The target is a DoxX family membrane protein from Gleimia hominis.

Target sequence (residues written without a prefix): MLSKLTDFAGRLAVAPILIVGAKSALDNAEALAPMIKKQMEQVGLSDLPVEASSLVKFNAYAQMAGAAALSLGIFKRTAAAGLATSLALTTVAGHQFWSEETEEAANAQKLHFFKNLAMIGYMVSIAGSDK

Starting antibody Fv (heavy chain H:, light chain L:, each numbered sequentially): VH: DVQLQESGPSLVKPSQTLSLTCSVTGDSFRVASLSWIRKFPGNRLEYMGYVNFLGLGQYNPSLKSRISITRDTSKNQYYLDLNSVTTEDTATYYCANWNGYYWGQGTLVTVSA VL: DIVLTQSPATLSVTPGNSVSLSCRASQSIYDDLHWYQQKSHESPRLLIKAASTLRSGIPSRFSGSGSGTDFTLSINSVETEDFGMYFCQQGDKLPYTFGGGTKLEIK

Structure prediction before any mutation:
């Protein structure tokens, strides 16, 4: 009984940041597209026949669906695994603190990177649970 | 702070392979991807290619059959190999991080019989 | 390949005056254009990233503008240390390419 309540509270606690972040990405997909295009080039995916803005939108919708499923306890292990994957890709693409010109900019990105890493760790914990 | 330094032979014979090393010192984690650029006599710059943070090379198509850019993360070194050189490959060779913030001092390589 | 055309090839200026250097791309490169300075016997030095972003440590007399195909590097009140070569470089599409350069020299 108590463990079910604390598990539920934990899952609810992460949903707002996922939904707020996904909505921001949807609203700014065209502005984010150049950055995503450059990241795709770096990993050798520049030849894919998809618009970078469409990838941003698709990932945002997937994050919203995952957050909803996680909040409702529906397919929560699968939702957590998907969210962990999406967060890992987003974190590497968007918070490369090692690429920043100045130490001030790098420190700002480092904080976001490790906050996302903590959320990924929580998602992995849910994905690997027996319950 | 990051410092880049090119090293290698200054004279290479035609048909041989030009091999250069770029050594990275200081905050080497800031150099995840590294580029090679060359400057010909007459002030023309050519972007040769880069090796990304995964160790994959992305090359100028005009050089793709002859070029290899690799890395050794344990030594903080990056390598340029250019095969089958001709006198037209005579240039000053630079290494630079992919974002262009840090450049080596350059090394002149002359290809001559 | 995307061709970058820089003009003029040589620009003579008296220190204290202002100048503008042009770079024109053969197709739209959005804002993915970068400006470098190279003095005699030195390596290229990044001045402006992404058309208009001044690199930390570069004097504020340097500025960049433009998008699409037409880009401008401006130097207000040229100083004696500013003489040398200036190159534009596009990063939109591989292979990345450089312009032919503009030589800034004392009048």
């Amino acid at each position: 009984m108590l463990s079910k309540l604390t598990d539920f509270a934990g899952r609810l606690a992460v949903a707002p940041i996922l939904i707020v972040g996904a909505k921001s990405a949807l609203d700014n997909a065209e502005a984010l597209a150049p950055m995503i295009k450059k990241q795709m080039e770096q990993v050798g995916l520049s030849d894919l026949p998809v618009e970078a803005s469409s990838l941003v939108k698709f990932n945002a919708y997937a994050q919203m669906a995952g957050a909803a499923a996680l909040s409702l306890g529906i397919f929560k292990r699968t939702a957590a695994a998907g969210l962990a994957t999406s967060l890992a890709l987003t974190t590497v693409a968007g918070h490369q603190f090692w690429s920043e010109e100045t130490e001030e900019a790098a420190n700002a990105q480092k904080l976001h990177f490790f906050k996302n890493l903590a959320m990924i760790g929580y998602m992995v914990s849910i994905a690997g649970s027996d319950k | 702070d990051v410092q880049l330094q090119e090293s290698g032979p200054s004279l290479v014979k035609p048909s041989q392979t030009l091999s250069l090393t770029c050594s990275v010192t200081g905050d080497s984690f800031r150099v995840a991807s590294l580029s090679w650029i060359r400057k010909f006599p007459g002030n023309r710059l050519e972007y040769m290619g880069y090796v990304n943070f995964l160790g994959l090379g992305q090359y100028n198509p005009s050089l793709k059959s002859r070029i290899s850019i690799t890395r050794d993360t344990s030594k903080n070194q990056y390598y340029l190999d250019l095969n089958s050189v001709t006198t037209e490959d005579t240039a000053t060779y630079y290494c630079a991080n992919w974002n262009g913030y840090y450049w080596g001092q350059g090394t002149l390589v002359t290809v001559s019989a | 390949d995307i061709v970058l055309t820089q003009s003029p090839a040589t620009l003579s200026v008296t220190p204290g005056n202002s100048v503008s250097l042009s770079c024109r791309a053969s197709q739209s490169i959005y804002d993915d254009l970068h400006w470098y300075q190279q003095k005699s016997h030195e390596s290229p030095r990044l001045l402006i990233k992404a058309a208009s972003t001044l690199r930390s440590g570069i004097p504020s007399r340097f500025s960049g503008s433009g998008s699409g195909t037409d880009f401008t590097l401006s130097i207000n009140s040229v100083e004696t240390e500013d003489f040398g070569m200036y190159f534009c470089q596009q990063g939109d599409k591989l292979p990345y390419t450089f312009g032919g350069g503009t030589k800034l020299e004392i009048k």

Nothing here comes from a binding experiment; every structure and outcome is a computed prediction.

## Mutant 1

Is predicted binding worse or better with isoleucine in place of L:Arg55, threonine in place of L:Ser56, alanine in place of L:Gly91 and serine in place of L:Tyr96?

Worse, so the starting sequence remains the working design. There, the backbones of L:Ser56 and L:Gly91 hydrogen-bond to Glu101 and Lys38 respectively, and L:Arg55 grazes Glu101. L:Tyr96, in CDR-L3, both rests against Glu41 and hydrogen-bonds to it. Serine is probably too short to do the same, but the mutant cannot be placed reliably on the target, so the cause is uncertain.

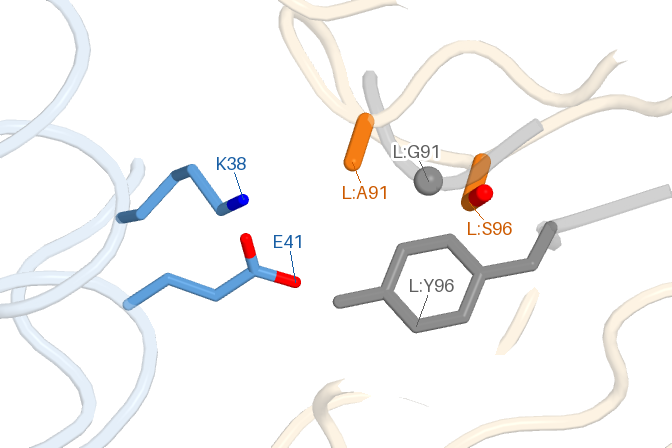
Serine in place of L:Tyr96 and alanine in place of L:Gly91 near Lys38 and Glu41, with old side chains gray, new ones orange and target residues blue. Each close-up shows one of several predicted models, with close polar atoms joined by dashes; the text follows the consensus of the predictions, so the two can differ.

## Mutant 2

Determine whether predicted binding rises with tyrosine in place of H:Phe29 and alanine in place of H:Val31.

Yes, it rises sharply, and this becomes the working design. In CDR-H1, phenylalanine lies against Trp98, whereas tyrosine also reaches Phe97 and Ala106. Alanine brushes Trp98, where valine had no lasting contact. H:Arg30 now meets Thr102, and H:Tyr102 hydrogen-bonds to the Glu101 backbone, although L:Ser56 loses its bond. A closer fit around the target's aromatic loop may explain the gain, which neither replacement can claim alone.

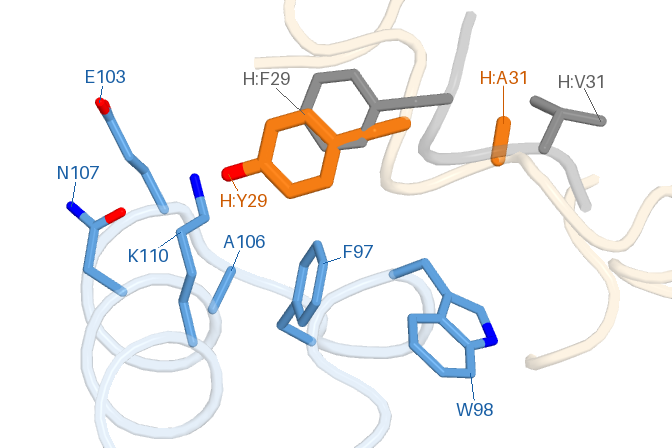
Tyrosine in place of H:Phe29 and alanine in place of H:Val31, with Phe97, Trp98 and Ala106.

## Mutant 3

Do valine in place of H:Tyr29, leucine in place of H:Ser33 and tryptophan in place of L:Asp32 leave binding intact?

No, they are predicted to impair it, and are dropped. Valine keeps Phe97 and Trp98 but misses Ala106, and H:Ala32 loses Trp98. Leucine presses on Gln42, which serine only skimmed. Tryptophan covers Pro34, Met35 and Lys38 but gives up aspartate's salt bridge to Lys38. The added nonpolar contact apparently fails to repay these losses.

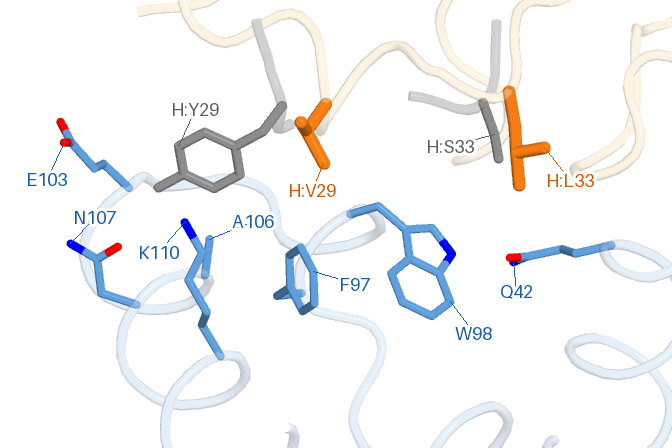
Valine in place of H:Tyr29 and leucine in place of H:Ser33, with Gln42, Phe97, Trp98 and Ala106.

## Mutant 4

Do tryptophan in place of H:Phe53, glutamine in place of L:Asp32, aspartate in place of L:Gly91 and proline in place of L:Lys93 weaken binding?

No, they strengthen predicted binding, and all four enter the working design. The salt bridge to Lys38 passes from L:32 to L:Asp91, where glycine offered only a backbone hydrogen bond. L:Gln32 hydrogen-bonds to Lys38 and leans on Pro34, so the lysine has two complementary partners, a plausible benefit even though L:Tyr96 lets go of it. In CDR-H2, tryptophan lays a larger ring on the same Val92 and Trp98. Proline, like lysine, hardly meets Glu41, but neighboring L:Leu94 gains a backbone hydrogen bond to it.

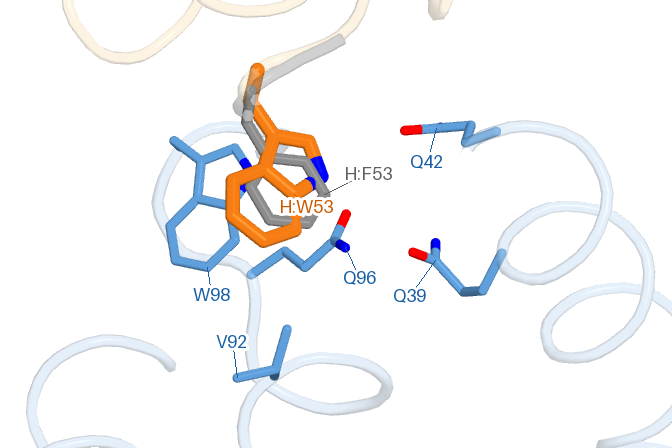
Tryptophan in place of H:Phe53, with Gln42, Val92 and Trp98.

## Mutant 5

What would you expect from tyrosine in place of H:Arg30, valine in place of H:Ser33 and arginine in place of L:Tyr96?

Expect much weaker binding, most likely; the working design stands. No dependable complex emerges, so only the old contacts offer clues. H:Ser33 merely grazes Gln42, but H:Arg30 hydrogen-bonds to the Glu101 backbone and lies along Thr102 and Ala106. Arginine at L:96 could in principle pair with Glu41, yet may not reproduce the tyrosine's fit.

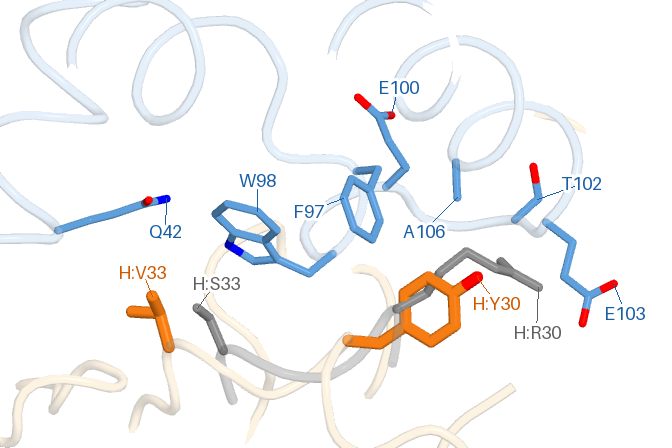
Tyrosine in place of H:Arg30 and valine in place of H:Ser33, with Gln42, Thr102 and Ala106.

## Mutant 6

Would lysine in place of H:Ala32, arginine in place of H:Ser33 and glutamine in place of H:Tyr101 make the antibody bind any differently from the working design?

Yes, more weakly in the prediction, so none is kept. Alanine sits against Trp98, while lysine finds no stable partner. Arginine only skims Gln42 and Ser99, and glutamine loses most of tyrosine's contact with Glu101. H:Tyr29 also leaves Phe97 and Trp98, suggesting that the long, charged side chains unsettle CDR-H1.

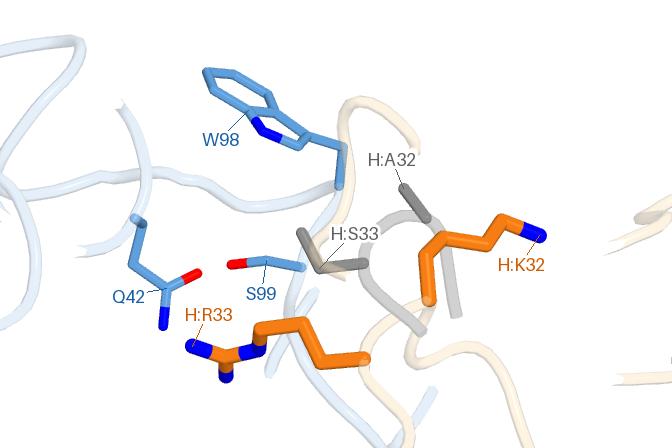
Arginine in place of H:Ser33 and lysine in place of H:Ala32, with Gln42, Trp98 and Ser99.

## Mutant 7

Is modelled binding worse or better with leucine in place of H:Trp53 and isoleucine in place of H:Gln58?

Worse, and the working design is unchanged. Leucine leaves Val92 and Trp98 for Gln42, which it touches and hydrogen-bonds through its backbone. Isoleucine has no side-chain amide to continue glutamine's hydrogen bonds to the Glu41 and Gln42 backbone. The new contacts seem a poor exchange for these two CDR-H2 anchors.

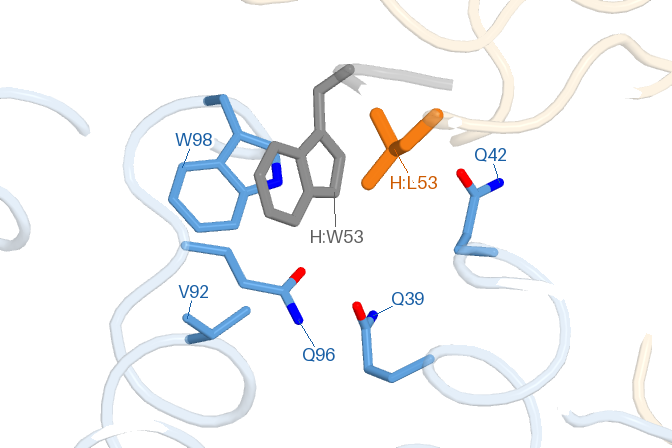
Leucine in place of H:Trp53, with Gln42, Val92 and Trp98.

## Mutant 8

Determine whether computed binding rises with serine in place of H:Leu54, glutamine in place of H:Tyr101 and glycine in place of L:Asp92.

No, it falls steeply, and the mutant is set aside. Its position on the target is unresolved. H:Leu54 had little contact with Val43, whereas H:Tyr101 lay against Glu101 and L:Asp92 formed a salt bridge with Lys37. Giving up both the ring and the charge, with nothing obvious in return, may be the cost.

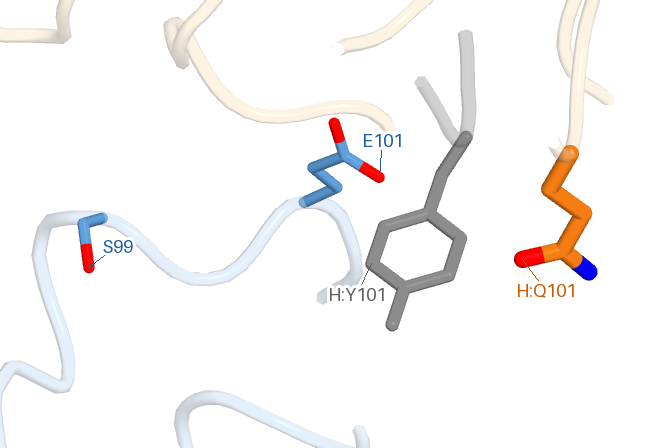
Glutamine in place of H:Tyr101, with Ser99 and Glu101.

## Mutant 9

Do phenylalanine in place of H:Tyr50 and leucine in place of H:Trp98 leave binding intact?

Yes, predicted binding is essentially untouched, and the working design stays. Phenylalanine still rests on Gln42 but lacks the hydroxyl that bonded to Glu41. In CDR-H3, leucine contacts Gln42 where tryptophan contacted Lys38. H:Gln58 loses its hydrogen bonds, while L:Tyr96 gains one to Gln42 and H:Leu54 settles on Val43, so losses and gains may cancel.

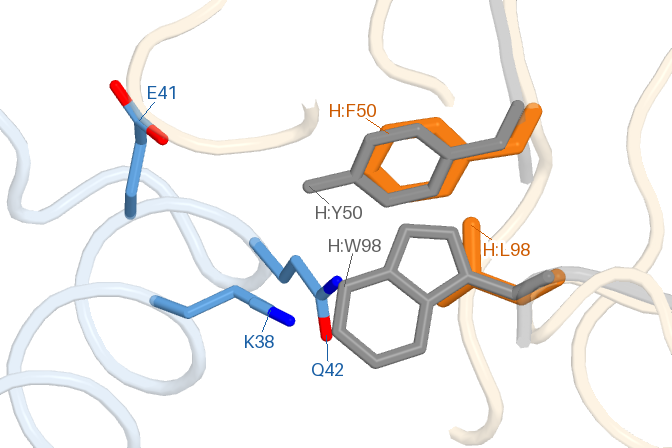
Phenylalanine in place of H:Tyr50 and leucine in place of H:Trp98, with Lys38, Glu41 and Gln42.

## Mutant 10

Do glycine in place of H:Tyr29, tyrosine in place of H:Trp53, lysine in place of H:Tyr101 and glutamine in place of L:Asp91 weaken binding?

Yes, greatly, according to the prediction, and they are discarded. No trustworthy binding arrangement is found. Glycine removes the ring against Phe97, Trp98 and Ala106, and neutral glutamine cannot form the Lys38 salt bridge. Tyrosine offers Val92 and Trp98 less surface, and lysine removes the ring beside Glu101. Any of these could contribute.

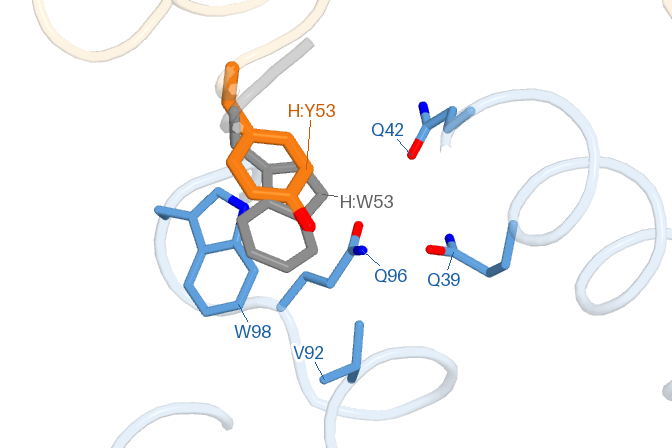
Tyrosine in place of H:Trp53, with Gln42, Val92 and Trp98.

## Mutant 11

What would you expect from threonine in place of H:Arg30, aspartate in place of H:Asn52 and arginine in place of H:Tyr101?

Probably far weaker binding, so the working design holds. The modelled complex is too uncertain to read. Threonine is likely too short for arginine's reach to Glu101, Thr102 and Ala106. Aspartate lacks the donor group with which asparagine can bond to the Gln42 backbone. Any attraction between the new H:Arg101 and Glu101 appears insufficient to compensate.

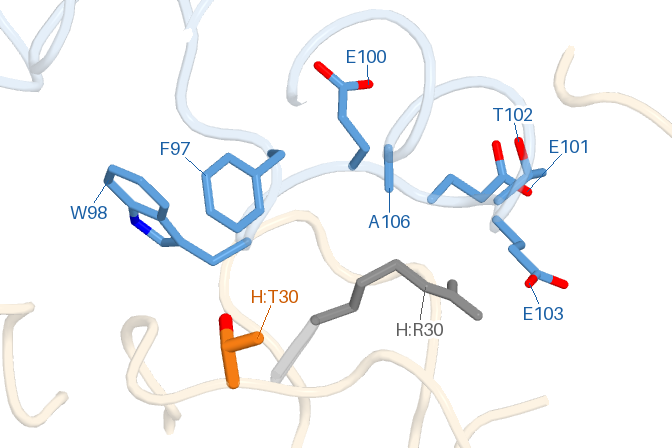
Threonine in place of H:Arg30, overlaid on the earlier design's pose, with Glu101, Thr102 and Ala106.

## Mutant 12

Would phenylalanine in place of H:Tyr29, asparagine in place of L:Asp31 and aspartate in place of L:Gln32 change how the antibody binds?

Yes, it is predicted to bind much more weakly, and the replacements are rejected. Phenylalanine keeps Phe97 but loses Trp98 and Ala106. Aspartate gives up Pro34 and the Lys38 hydrogen bond, and H:Gln58 loses its bonds too. Neither residue at L:31 engages the target, which points toward the other two replacements. With L:Asp91 already paired to Lys38, a second acid may have little to offer.

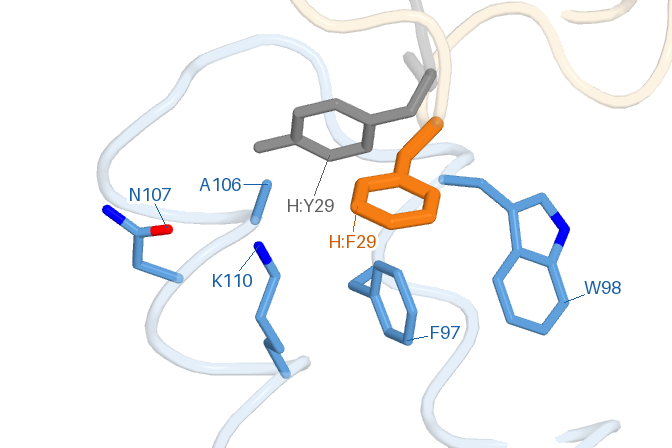
Phenylalanine in place of H:Tyr29, with Phe97, Trp98 and Ala106.

## Mutant 13

Is predicted binding worse or better with leucine in place of H:Trp53, glutamine in place of H:Asn99, aspartate in place of L:Gln32 and lysine in place of L:Pro93?

Worse, so none is carried forward. Leucine touches Trp98 and Gln42 but loses Val92. Glutamine bonds to Ser99 itself, where asparagine used its backbone. Aspartate trades Pro34 and Lys38 for a salt bridge with Lys37, and lysine loses proline's faint touch on Glu41. H:Tyr50 also releases Glu41 and Gln42. A new salt bridge, it seems, need not outweigh disruption elsewhere.

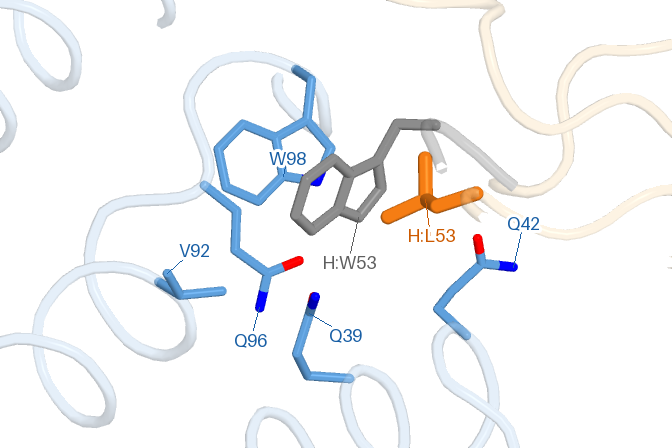
Leucine in place of H:Trp53, with Gln42, Val92 and Trp98.

## Mutant 14

Determine whether modelled binding rises with threonine in place of H:Tyr50, leucine in place of H:Trp53, serine in place of H:Gln58 and arginine in place of L:Tyr96.

No, it drops a long way, and the working design remains. The short threonine and serine no longer reach Glu41 or Gln42, and leucine retains Trp98 without Val92. Arginine scarcely meets Glu41 despite its opposite charge, and L:Leu94 loses its backbone bond. Dismantling the hydrogen bonds around Glu41 is a likely cause.

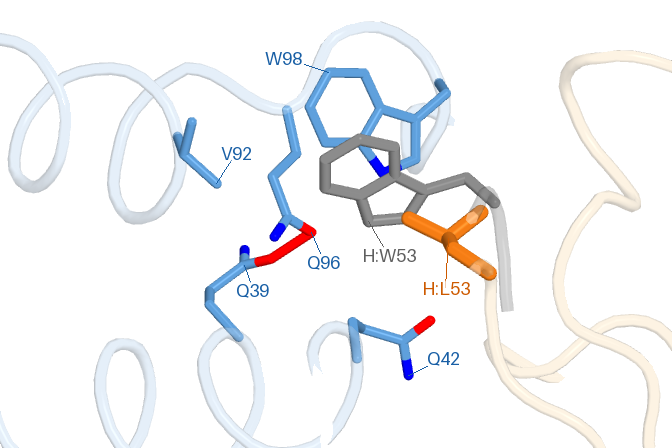
Leucine in place of H:Trp53, with Gln42, Val92 and Trp98.

## Mutant 15

Do phenylalanine in place of both H:Tyr29 and H:Trp53, leucine in place of H:Trp98 and aspartate in place of L:Gln32 leave binding intact?

No, they severely impair predicted binding and are not adopted. The mutant has no credible placement to inspect. Both rings against the target's Trp98 become smaller, and both altered contacts with Lys38 are put at risk. Since H:Leu98 was tolerated in mutant 9, suspicion falls more on the three returns to starting residues.

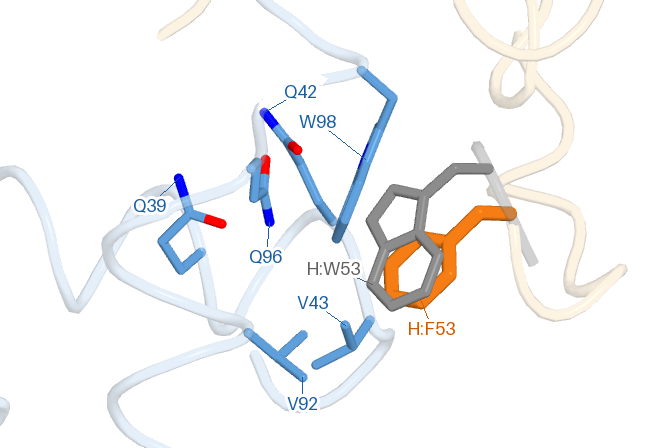
Phenylalanine in place of H:Trp53, with Gln42, Val92 and Trp98.

## Mutant 16

Do asparagine in place of H:Ser33, leucine in place of H:Trp98 and leucine in place of L:Asp92 weaken binding?

No, predicted binding strengthens, and this becomes the working design. Asparagine hydrogen-bonds to Ser99, where serine only brushed Gln42. L:Leu92 exchanges the Lys37 salt bridge for contact with Pro34 and Lys37, whose hydrocarbon portions can suit a nonpolar partner. This might explain why leucine is accepted where glycine accompanied a loss. H:Leu98 gives up Lys38 and only grazes Gln42, so the other two replacements are the likelier contributors.

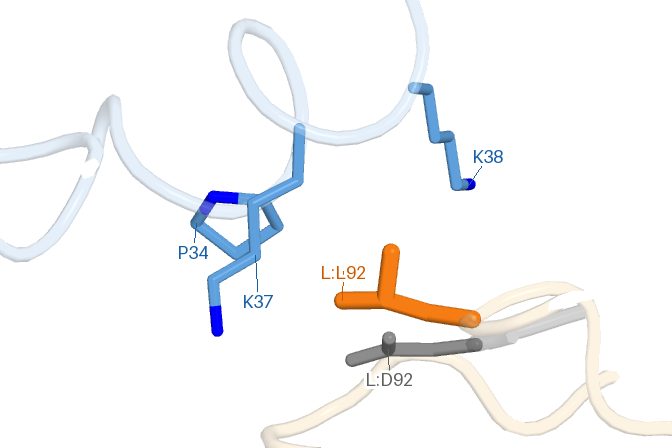
Leucine in place of L:Asp92, with Pro34, Lys37 and Lys38.

## The resulting design

Mutant 16, which also carries the replacements of mutants 2 and 4, is the best overall. Its predicted binding is far better than the starting design's, with moderate confidence in the interface.

Final sequence: VH: DVQLQESGPSLVKPSQTLSLTCSVTGDSYRAANLSWIRKFPGNRLEYMGYVNWLGLGQYNPSLKSRISITRDTSKNQYYLDLNSVTTEDTATYYCANLNGYYWGQGTLVTVSA VL: DIVLTQSPATLSVTPGNSVSLSCRASQSIYDQLHWYQQKSHESPRLLIKAASTLRSGIPSRFSGSGSGTDFTLSINSVETEDFGMYFCQQDLPLPYTFGGGTKLEIK

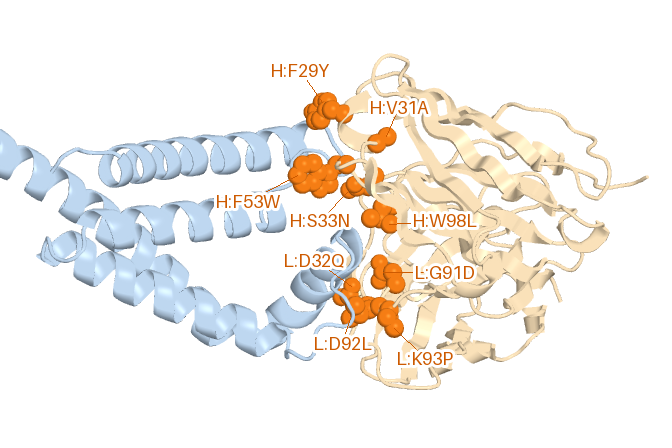
The whole final complex, with the target pale blue, the binder pale orange and side chains that differ from the start as orange spheres.

## What the predictions favor

Replacements always came in groups, so these preferences are inferences. Around the target's Phe97 and Trp98, the predictions favor large aromatic side chains at H:29 (tyrosine) and H:53 (tryptophan), with small alanines at H:31 and H:32. Along Ser99 to Thr102, they favor the hydrogen bonds of H:Asn33, H:Asn99, H:Arg30 and H:Tyr102, and the ring of H:Tyr101 against Glu101.

On the helix from Pro34 to Gln42, they favor an acid at L:91 and a neutral amide at L:32 for Lys38, and leucine at L:92 against Pro34 and Lys37. Glu41 and Gln42 are served by hydrogen-bonding side chains with enough reach: L:Tyr96, H:Tyr50, H:Asn52 and H:Gln58. H:98 can do without a large ring.

The predictions disfavor shrinking H:29 or H:53, replacing H:Arg30, crowding H:32 and H:33 with long basic residues, and restoring aspartate at L:32. They also disfavor trading the tyrosines at L:96 or H:101 for positive charges, even though each faces a glutamate.